A tyrosine on a loop offers two things to a binder: a flat ring to lean on and a hydroxyl for hydrogen bonds. One such tyrosine lies in the site studied here, on a DUF3793 family protein, and the candidate partner is a helical minibinder of 84 residues.

Target sequence: MHNFLNSEKKSISEEAVVLHCSPTMAGLKTGSLFSCPVEDSEMLAEGIRSLNGHLVPRGIRLVPLRVTEQRALIYMYRPGRLKRDLSDRTAERILSERDYPVKQTEKCIVELARRLNGEEAFPHEIGLFLGYPPEDVDAFIKNGAAGEKCIGMWKVYGDVETAKCKFAQYKKCTHLYCEAFQKYHSFDRLIVGLS

Starting binder sequence: SIEKEIKMKKILEYAKSAYDFFMKDEDVPDEIKEKAKELYEKVKKYYEEGDYEKLKKAAKELLFYIEDNSEGDEAEIILINVRL

A model of the two together, with the target as the first chain:
């Protein structure tokens, strides 16, 4: 499955997004995060605009959170799901304690980006923006790697069985999406529109 | 300094965690795993030499290689850990 897509030194592209963001494209996950090489800042901007031409009408956004001379950190998210996720009591507490403007979802993303680009401590709360369970993010912040029960897309401190089901669902989704993309070359058909 | 040594140990621990997780993925081709192994050996080498700047650079090279060859945002968990 990994051999279907050229993964090494891949600039922003439909292939990169399918490889890294398929569960979010499929409506199963709030957001996805990946980095890619930067060849040229204008090419990066154009690539993002082109992808958003497909994604934005379906309620999905693709944004750069951090851009260096060598790599860009790219974030895909569903604004509606993110707003609901950040309304969780635990998620709100985590973000409020860190002075995020929690009621303004887009401003939270701007603040996250500011922290990723600054000299300050790494924003471990980033898991909330990816759809990770707030209790797992909270536990990770408080304990680091210690005490986790299993590891998949995130370190699990809480409900292992639910997390394992989600990990399997996301992995299966990604494999199906990569296979379909290689066979049909239709990025647009892979995007699920949700409210 | 003691602060530098603490940072170097954390980098090695996170690199090892990412490497171990990546190498357990049965979907990753052997050729890709062999390259990751080479990159991880460089991380261990620079840790043993006490060269903080080379260690940091080698760890980032390994983690970006893992990310480029991983599906989903599994590599993002690893990348987050390295920032520690």
């Amino acid at each position: 499955m990994h051999n279907f897509l050229n993964s090494e030194k891949k600039s922003i592209s439909e292939e990169a997004v399918v490889l890294h963001c398929s569960p979010t494209m499929a409506g199963l996950k709030t957001g996805s995060l990946f980095s890619c090489p930067v060849e040229d800042s204008e090419m990066l901007a154009e690539g993002i605009r082109s992808l958003n031409g497909h994604l934005v009408p379906r309620g999905i956004r693709l944004v750069p959170l951090r851009v260096t001379e060598q790599r860009a950190l790219i974030y895909m998210y569903r604004p509606g799901r993110l707003k609901r996720d950040l309304s969780d009591r635990t998620a709100e507490r985590i973000l409020s304690e860190r002075d995020y403007p929690v009621k303004q979802t887009e401003k939270c993303i701007v603040e996250l980006a500011r922290r990723l680009n600054g000299e300050e401590a790494f924003p471990h709360e980033i898991g909330l923006f990816l759809g990770y369970p707030p209790e797992d993010v909270d536990a990770f912040i408080k304990n680091g790697a210690a005490g986790e029960k299993c590891i998949g897309m995130w370190k699990v401190y809480g409900d292992v069985e639910t997390a394992k089901c989600k990990f399997a669902q996301y992995k299966k989704c990604t494999h199906l999406y990569c296979e379909a993309f290689q066979k049909y070359h239709s990025f647009d058909r892979l995007i699920v529109g949700l409210s | 300094s003691i602060e530098k040594e603490i940072k170097m140990k954390k980098i090695l621990e996170y690199a090892k965690s990412a490497y171990d997780f990546f190498m357990k993925d049965e979907d990753v081709p052997d050729e890709i795993k062999e390259k990751a192994k080479e990159l991880y050996e460089k991380v261990k080498k620079y840790y043993e030499e006490g060269d903080y700047e080379k260690l940091k650079k080698a760890a980032k090279e390994l983690l970006f290689y893992i990310e480029d060859n991983s599906e989903g945002d599994e590599a993002e968990i690893i990348l987050i850990n390295v920032r520690l």

Every structure and binding outcome below is computed rather than measured. Each round makes replacements in the parent, the best binder so far, and is compared with it.

## Round 1

D27E+Y65A+D68L lengthens a loop acid and removes a ring and a charge from helix 3. The starting binder has no reliable placement on the target, so the old residues have no assignable contacts. The set is predicted to weaken affinity. The variant also lacks a dependable pose, leaving the cause unclear.

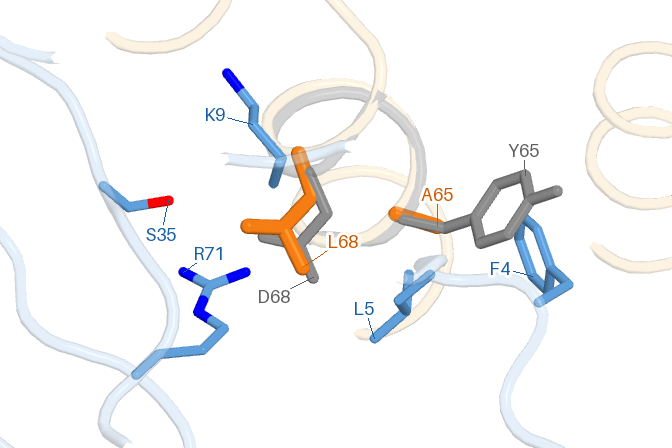
D68L and Y65A near target K9, S35 and R71, with the old binder overlaid on the new pose; old side chains are gray, new ones orange and target residues blue. Here and below, any dashes link polar atoms that lie close in one sampled model; the description keeps to bonds found in a majority of the models.

## Round 2

F64W enlarges an aromatic residue in helix 3 that has no known partner. When it enters the parent, predicted binding holds steady. The larger ring alone does not settle the binder into place.

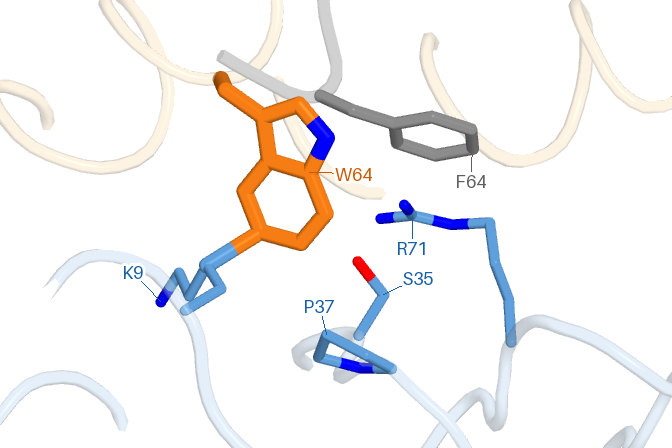
F64W beside target S35, P37 and R71.

## Round 3

D68W exchanges a helix 3 acid, likewise without defined contacts, for a bulky ring. The variant looks like a worse binder in the prediction. Its placement stays uncertain, so no contact explains the decline.

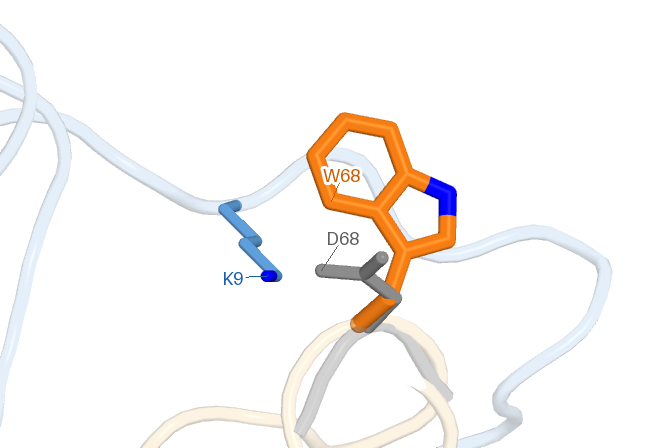
D68W near target K9, with the old binder overlaid on the new pose.

## Round 4

E71W puts tryptophan in the loop after helix 3, where the glutamate has no established partner. Predicted affinity stays about as it is. There is still no trustworthy pose to interpret.

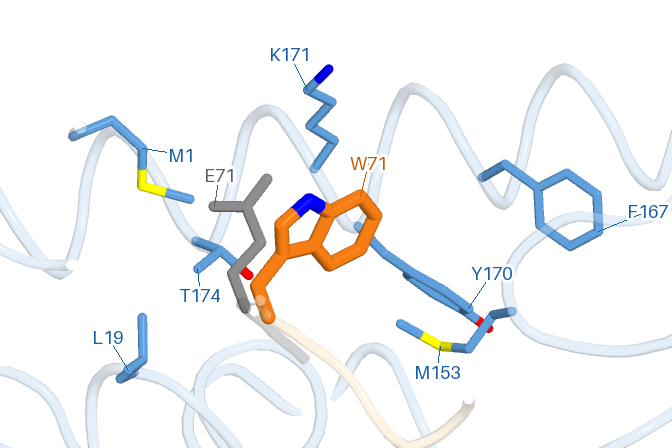
E71W among target M1, L19, K171 and T174.

## Round 5

F64W+E71I revisits two of these unplaced residues, now with isoleucine in the loop. With both introduced, predicted binding improves, and this variant becomes the parent.

A defined interface appears: binder W64 rests against target R71, and binder I71 against target M1, L5 and L19. That greasy patch plausibly suits isoleucine better than a charge. Since F64W alone changes little, E71I appears necessary to the gain, though it may need the tryptophan's help.

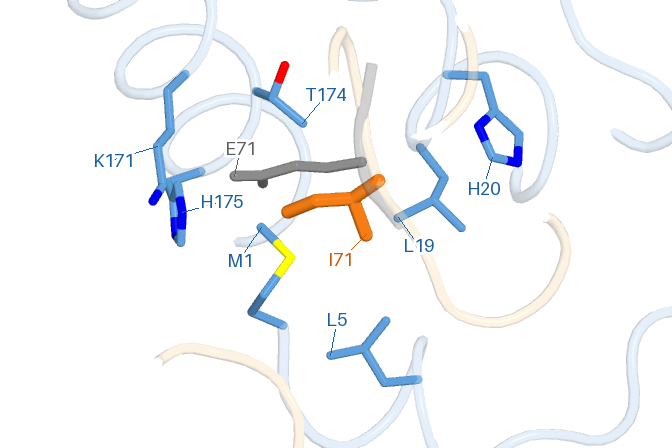
E71I with target M1, L5 and L19.

## Round 6

P29V+L79W alters a loop proline that lies against target H2 and L5, and a helix 4 leucine with no consistent contact. The variant looks like a worse binder computationally. The pose becomes uncertain again. Losing the proline's rigidity or crowding helix 4 could each be responsible.

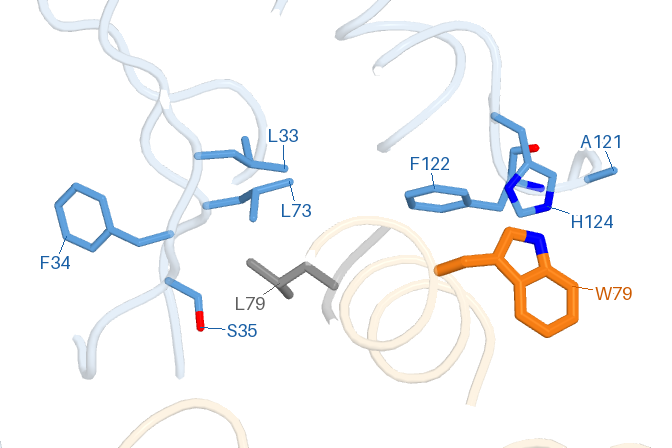
L79W near target L33, F122 and H124, with the variant overlaid on the parent's pose.

## Round 7

L79A+N81E+V82S changes three helix 4 residues, none in steady contact with the target. The set is predicted to improve affinity greatly and is carried forward.

The binder shifts, bringing its A79 and S82 against target F122, while its E81 has no lasting partner. Elsewhere, binder D27 meets target H175, and the backbone of binder S70 and G72 hydrogen-bonds to target H20. Smaller side chains may let the helix approach the phenylalanine, but no single replacement can be credited.

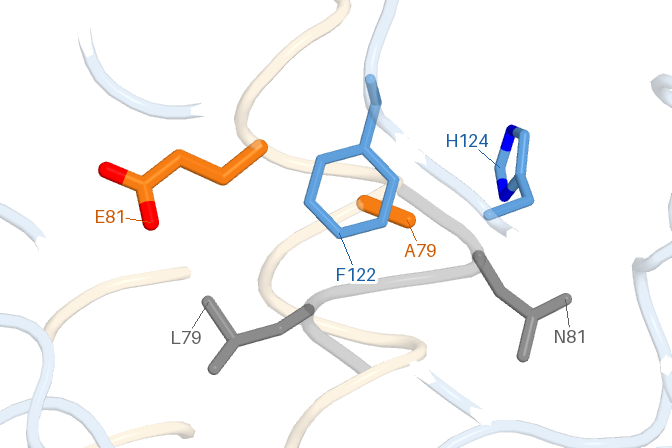
L79A and N81E near target F122 and H124, with the old binder overlaid on the new pose.

## Round 8

E31K+I32T+I71L changes two helix 2 residues and the loop isoleucine. Binder E31 grazes target N6, and binder I32 grazes L5 and N6. Binder I71 lies against target M1, L5, L19 and T174. When the set is introduced, modelled binding declines.

The pose moves, binder K31 and T32 find no steady partners, and binder L71 keeps only target L19. Binder P29 also leaves target H2, and hydrogen bonds from binder G72 and D73 disappear. Thinner hydrophobic contact is a likely cause, though the replacements cannot be separated.

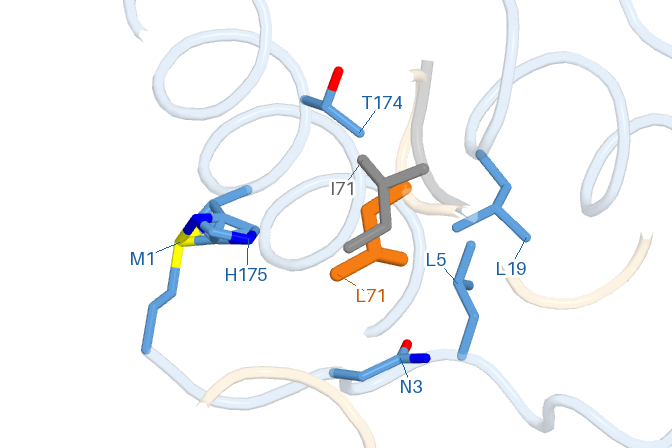
I71L with target M1, L5, L19 and T174.

## Round 9

D73M replaces a loop aspartate that forms a salt bridge with target K29 and hydrogen-bonds to target Y132 and the L33 backbone. The variant looks like a far better binder in the prediction and becomes the parent.

The methionine itself makes no consistent contact. Instead, neighbouring binder E74 takes over the bridge to target K29, while binder D25 and I71 reach target K171. A few contacts go, including binder I71 with target L5. The adjacent acids may have been competing for one polar site that glutamate serves better. A residue with good contacts can still be worth replacing.

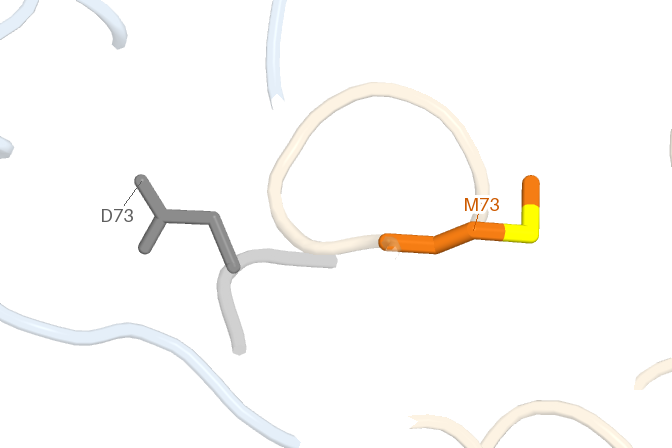
D73M, with the old binder overlaid on the new pose and no target residue close enough to draw.

## Round 10

E67F replaces a helix 3 glutamate that hydrogen-bonds to target S35 and pairs with target R71. The replacement is predicted to weaken affinity.

The ring lies against target L33, F34, S35 and L73, and new polar contacts form elsewhere. However, this position's salt bridge is gone, and binder P29, I32 and W64 each lose a contact. The added packing apparently does not repay those losses.

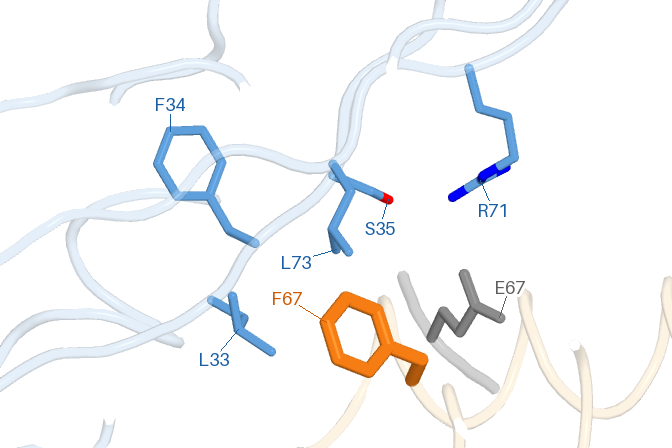
E67F among target L33, F34, S35, R71 and L73.

## Round 11

W64Y+E76D shrinks the ring resting on target Q70 and R71 and shortens the helix 4 acid paired with target K155. With both introduced, predicted binding declines sharply.

Binder Y64 keeps only target R71, while binder D76 retains its salt bridge. Binder D27 loses its packing against target H175, and binder I71 leaves target K171. The shorter acid might pull the binder out of position, but these modest changes do not clearly explain so large a drop.

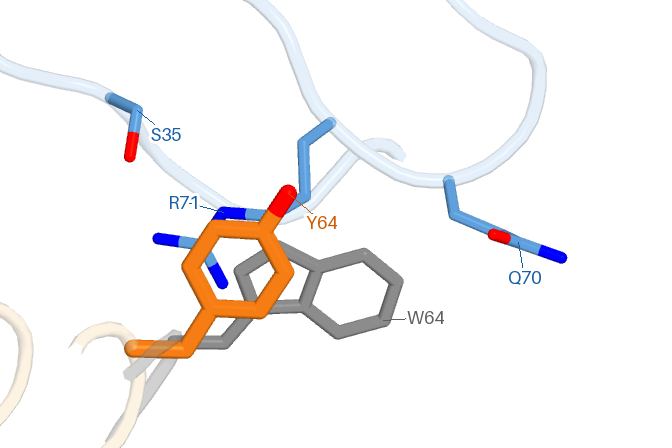
W64Y beside target S35, Q70 and R71.

## Round 12

F21L+P29V+D68E alters three separate contacts: helix 1 F21 with target I151 and G152, the loop proline with target H2 and L5, and binder D68's salt bridge with target R71. The computed variant looks like a much worse binder.

Binder L21 reaches only target I151, and binder V29 loses touch. Binder E68 keeps the bridge and adds contacts with target H20 and P37. Lost packing at positions 21 and 29 may outweigh these additions.

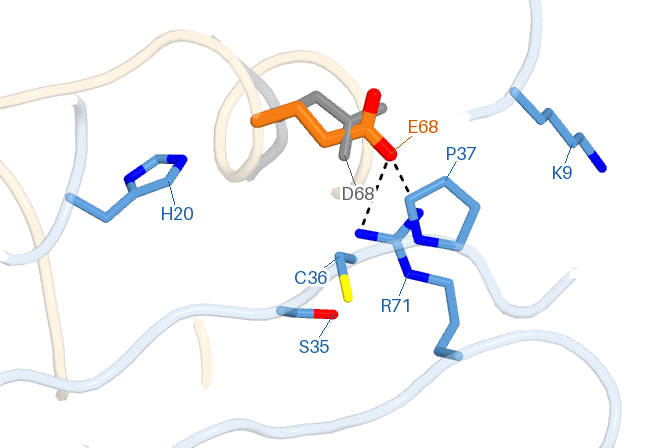
D68E with target H20, P37 and R71.

## Round 13

P29L+E67I replaces the proline against target H2 and L5, and the glutamate bonded to target S35 and R71. The pair is predicted to weaken affinity greatly.

Binder L29 touches target N3 instead, and binder I67 merely rests on target S35. Binder E81 picks up target S35 and R71, but binder E76 loses target K155. As in round 10, a hydrophobic residue seems a poor substitute at position 67, though the proline's loss may also contribute.

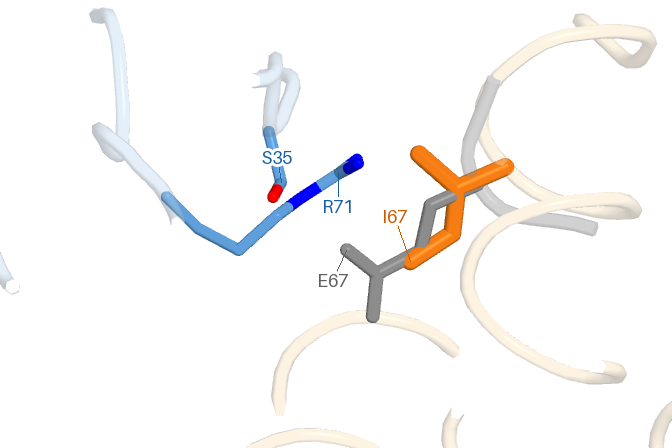
E67I beside target S35 and R71.

## Round 14

W64F+E67D+E74D shrinks the ring on target Q70 and R71, the acid bonded to target S35 and R71, and the loop glutamate. Binder E74 bonds to target K29, Y132 and the L33 backbone, and lies against target S32, L33, L130, Y132 and M153. When the set is introduced, modelled binding falls steeply.

Both aspartates keep their polar partners, but binder D74 packs only against target L130, and binder F64 loses target Q70. The pose shifts, and helix 4 loses contacts with target Y132, K155 and F122. Side-chain length probably matters here as well as charge.

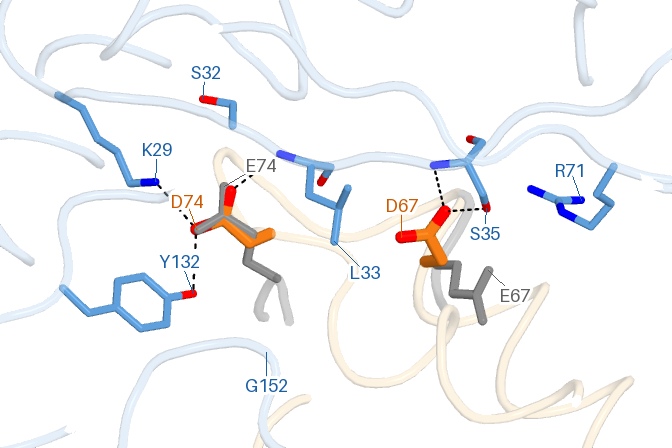
E74D and E67D with target K29, L33, S35, R71 and Y132.

## Round 15

D25E+W64Y+I78Y changes a loop acid paired with target K171, the ring on target Q70 and R71, and a helix 4 isoleucine against target L73 and F122. In the prediction, the variant looks neither better nor worse, so the parent stays.

Binder E25 gives up target K171 to binder E26. Binder Y64 hydrogen-bonds to target Q70, and binder Y78 extends to target L33, F34 and S35. Gains and losses may cancel. Tyrosine at 64 is tolerable in this company, which casts suspicion on E76D in round 11.

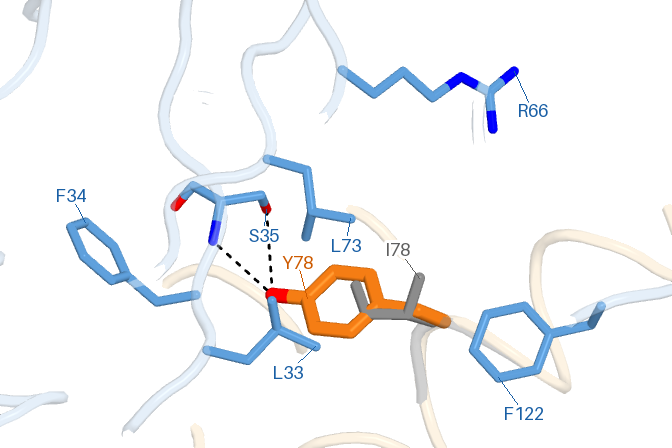
I78Y among target L33, F34, S35, L73 and F122.

## Round 16

Y65W enlarges a helix 3 residue with no regular target contact. It leaves predicted affinity essentially unchanged and is not kept. The tryptophan reaches target E8 while binder I71 loses target M1, perhaps an even trade.

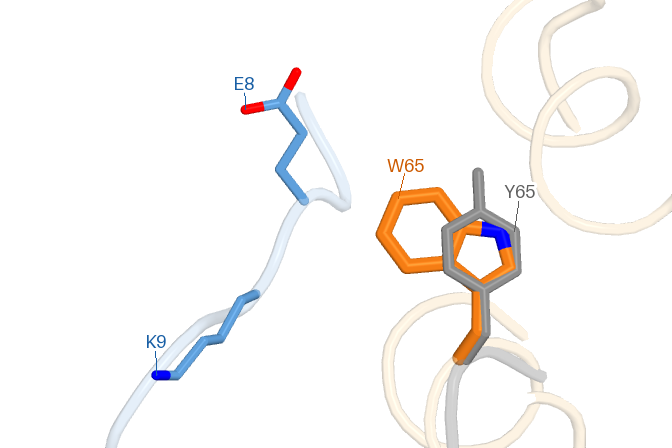
Y65W near target E8 and K9.

## Round 17

K56R swaps one positive charge for another at a helix 3 position that does not engage the target. When it is introduced, computed binding holds steady, and the parent stays. The arginine finds no partner either, which probably explains the indifference.

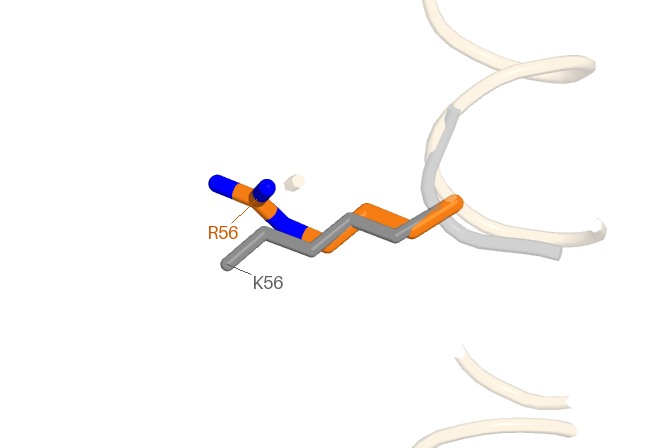
K56R, with no target residue close enough to draw.

## Round 18

W64Q+I78L removes the ring on target Q70 and R71 and reshapes the side chain against target L73 and F122. The variant looks like a far worse binder in the prediction. It no longer has a reliable pose. Losing the aromatic face over the arginine is a plausible cause, but I78L is never tested alone.

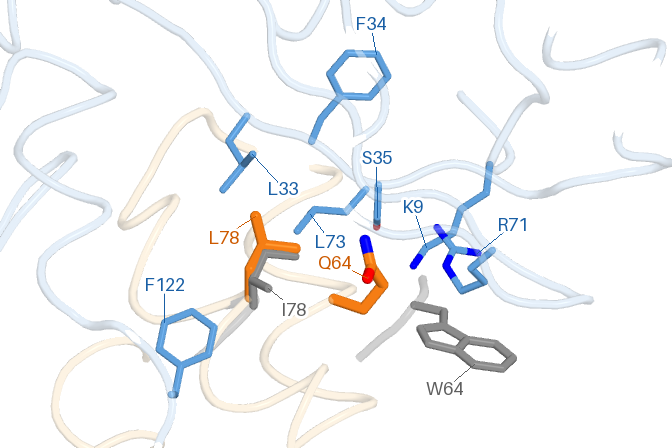
I78L and W64Q near target L33, S35, R71, L73 and F122.

## What this target wants

The best design is the round 9 variant, F64W+E71I+D73M+L79A+N81E+V82S. It has a confidently modelled interface and is predicted to bind far better than the start.

Final binder sequence: SIEKEIKMKKILEYAKSAYDFFMKDEDVPDEIKEKAKELYEKVKKYYEEGDYEKLKKAAKELLWYIEDNSIGMEAEIIAIESRL

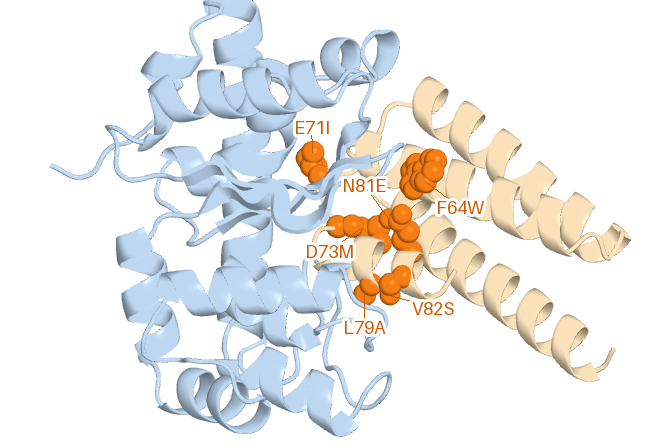
The final complex, with the target pale blue, the binder pale orange and side chains that differ from the start as orange spheres.

The predictions favor a glutamate at binder position 74, reaching target K29, L33 and Y132, without a competing aspartate at 73. Around target R71, they favor an aromatic residue at 64 and the acids E67 and D68. Binder D25 and D27 pair with target K171, and binder E76 with target K155.

For packing, they favor isoleucine at 71 against target M1 and L19, and binder I78 with small residues at 79 and 82 against target F122. Binder F21 covers target I151 and G152, while binder P29 and I32 meet the target's N-terminal helix.

They disfavor shortening the interface glutamates, making position 67 hydrophobic, and giving up the proline at 29 or the ring at 64, although most of that evidence comes from combined replacements. Extra contacts alone do not guarantee better predicted binding.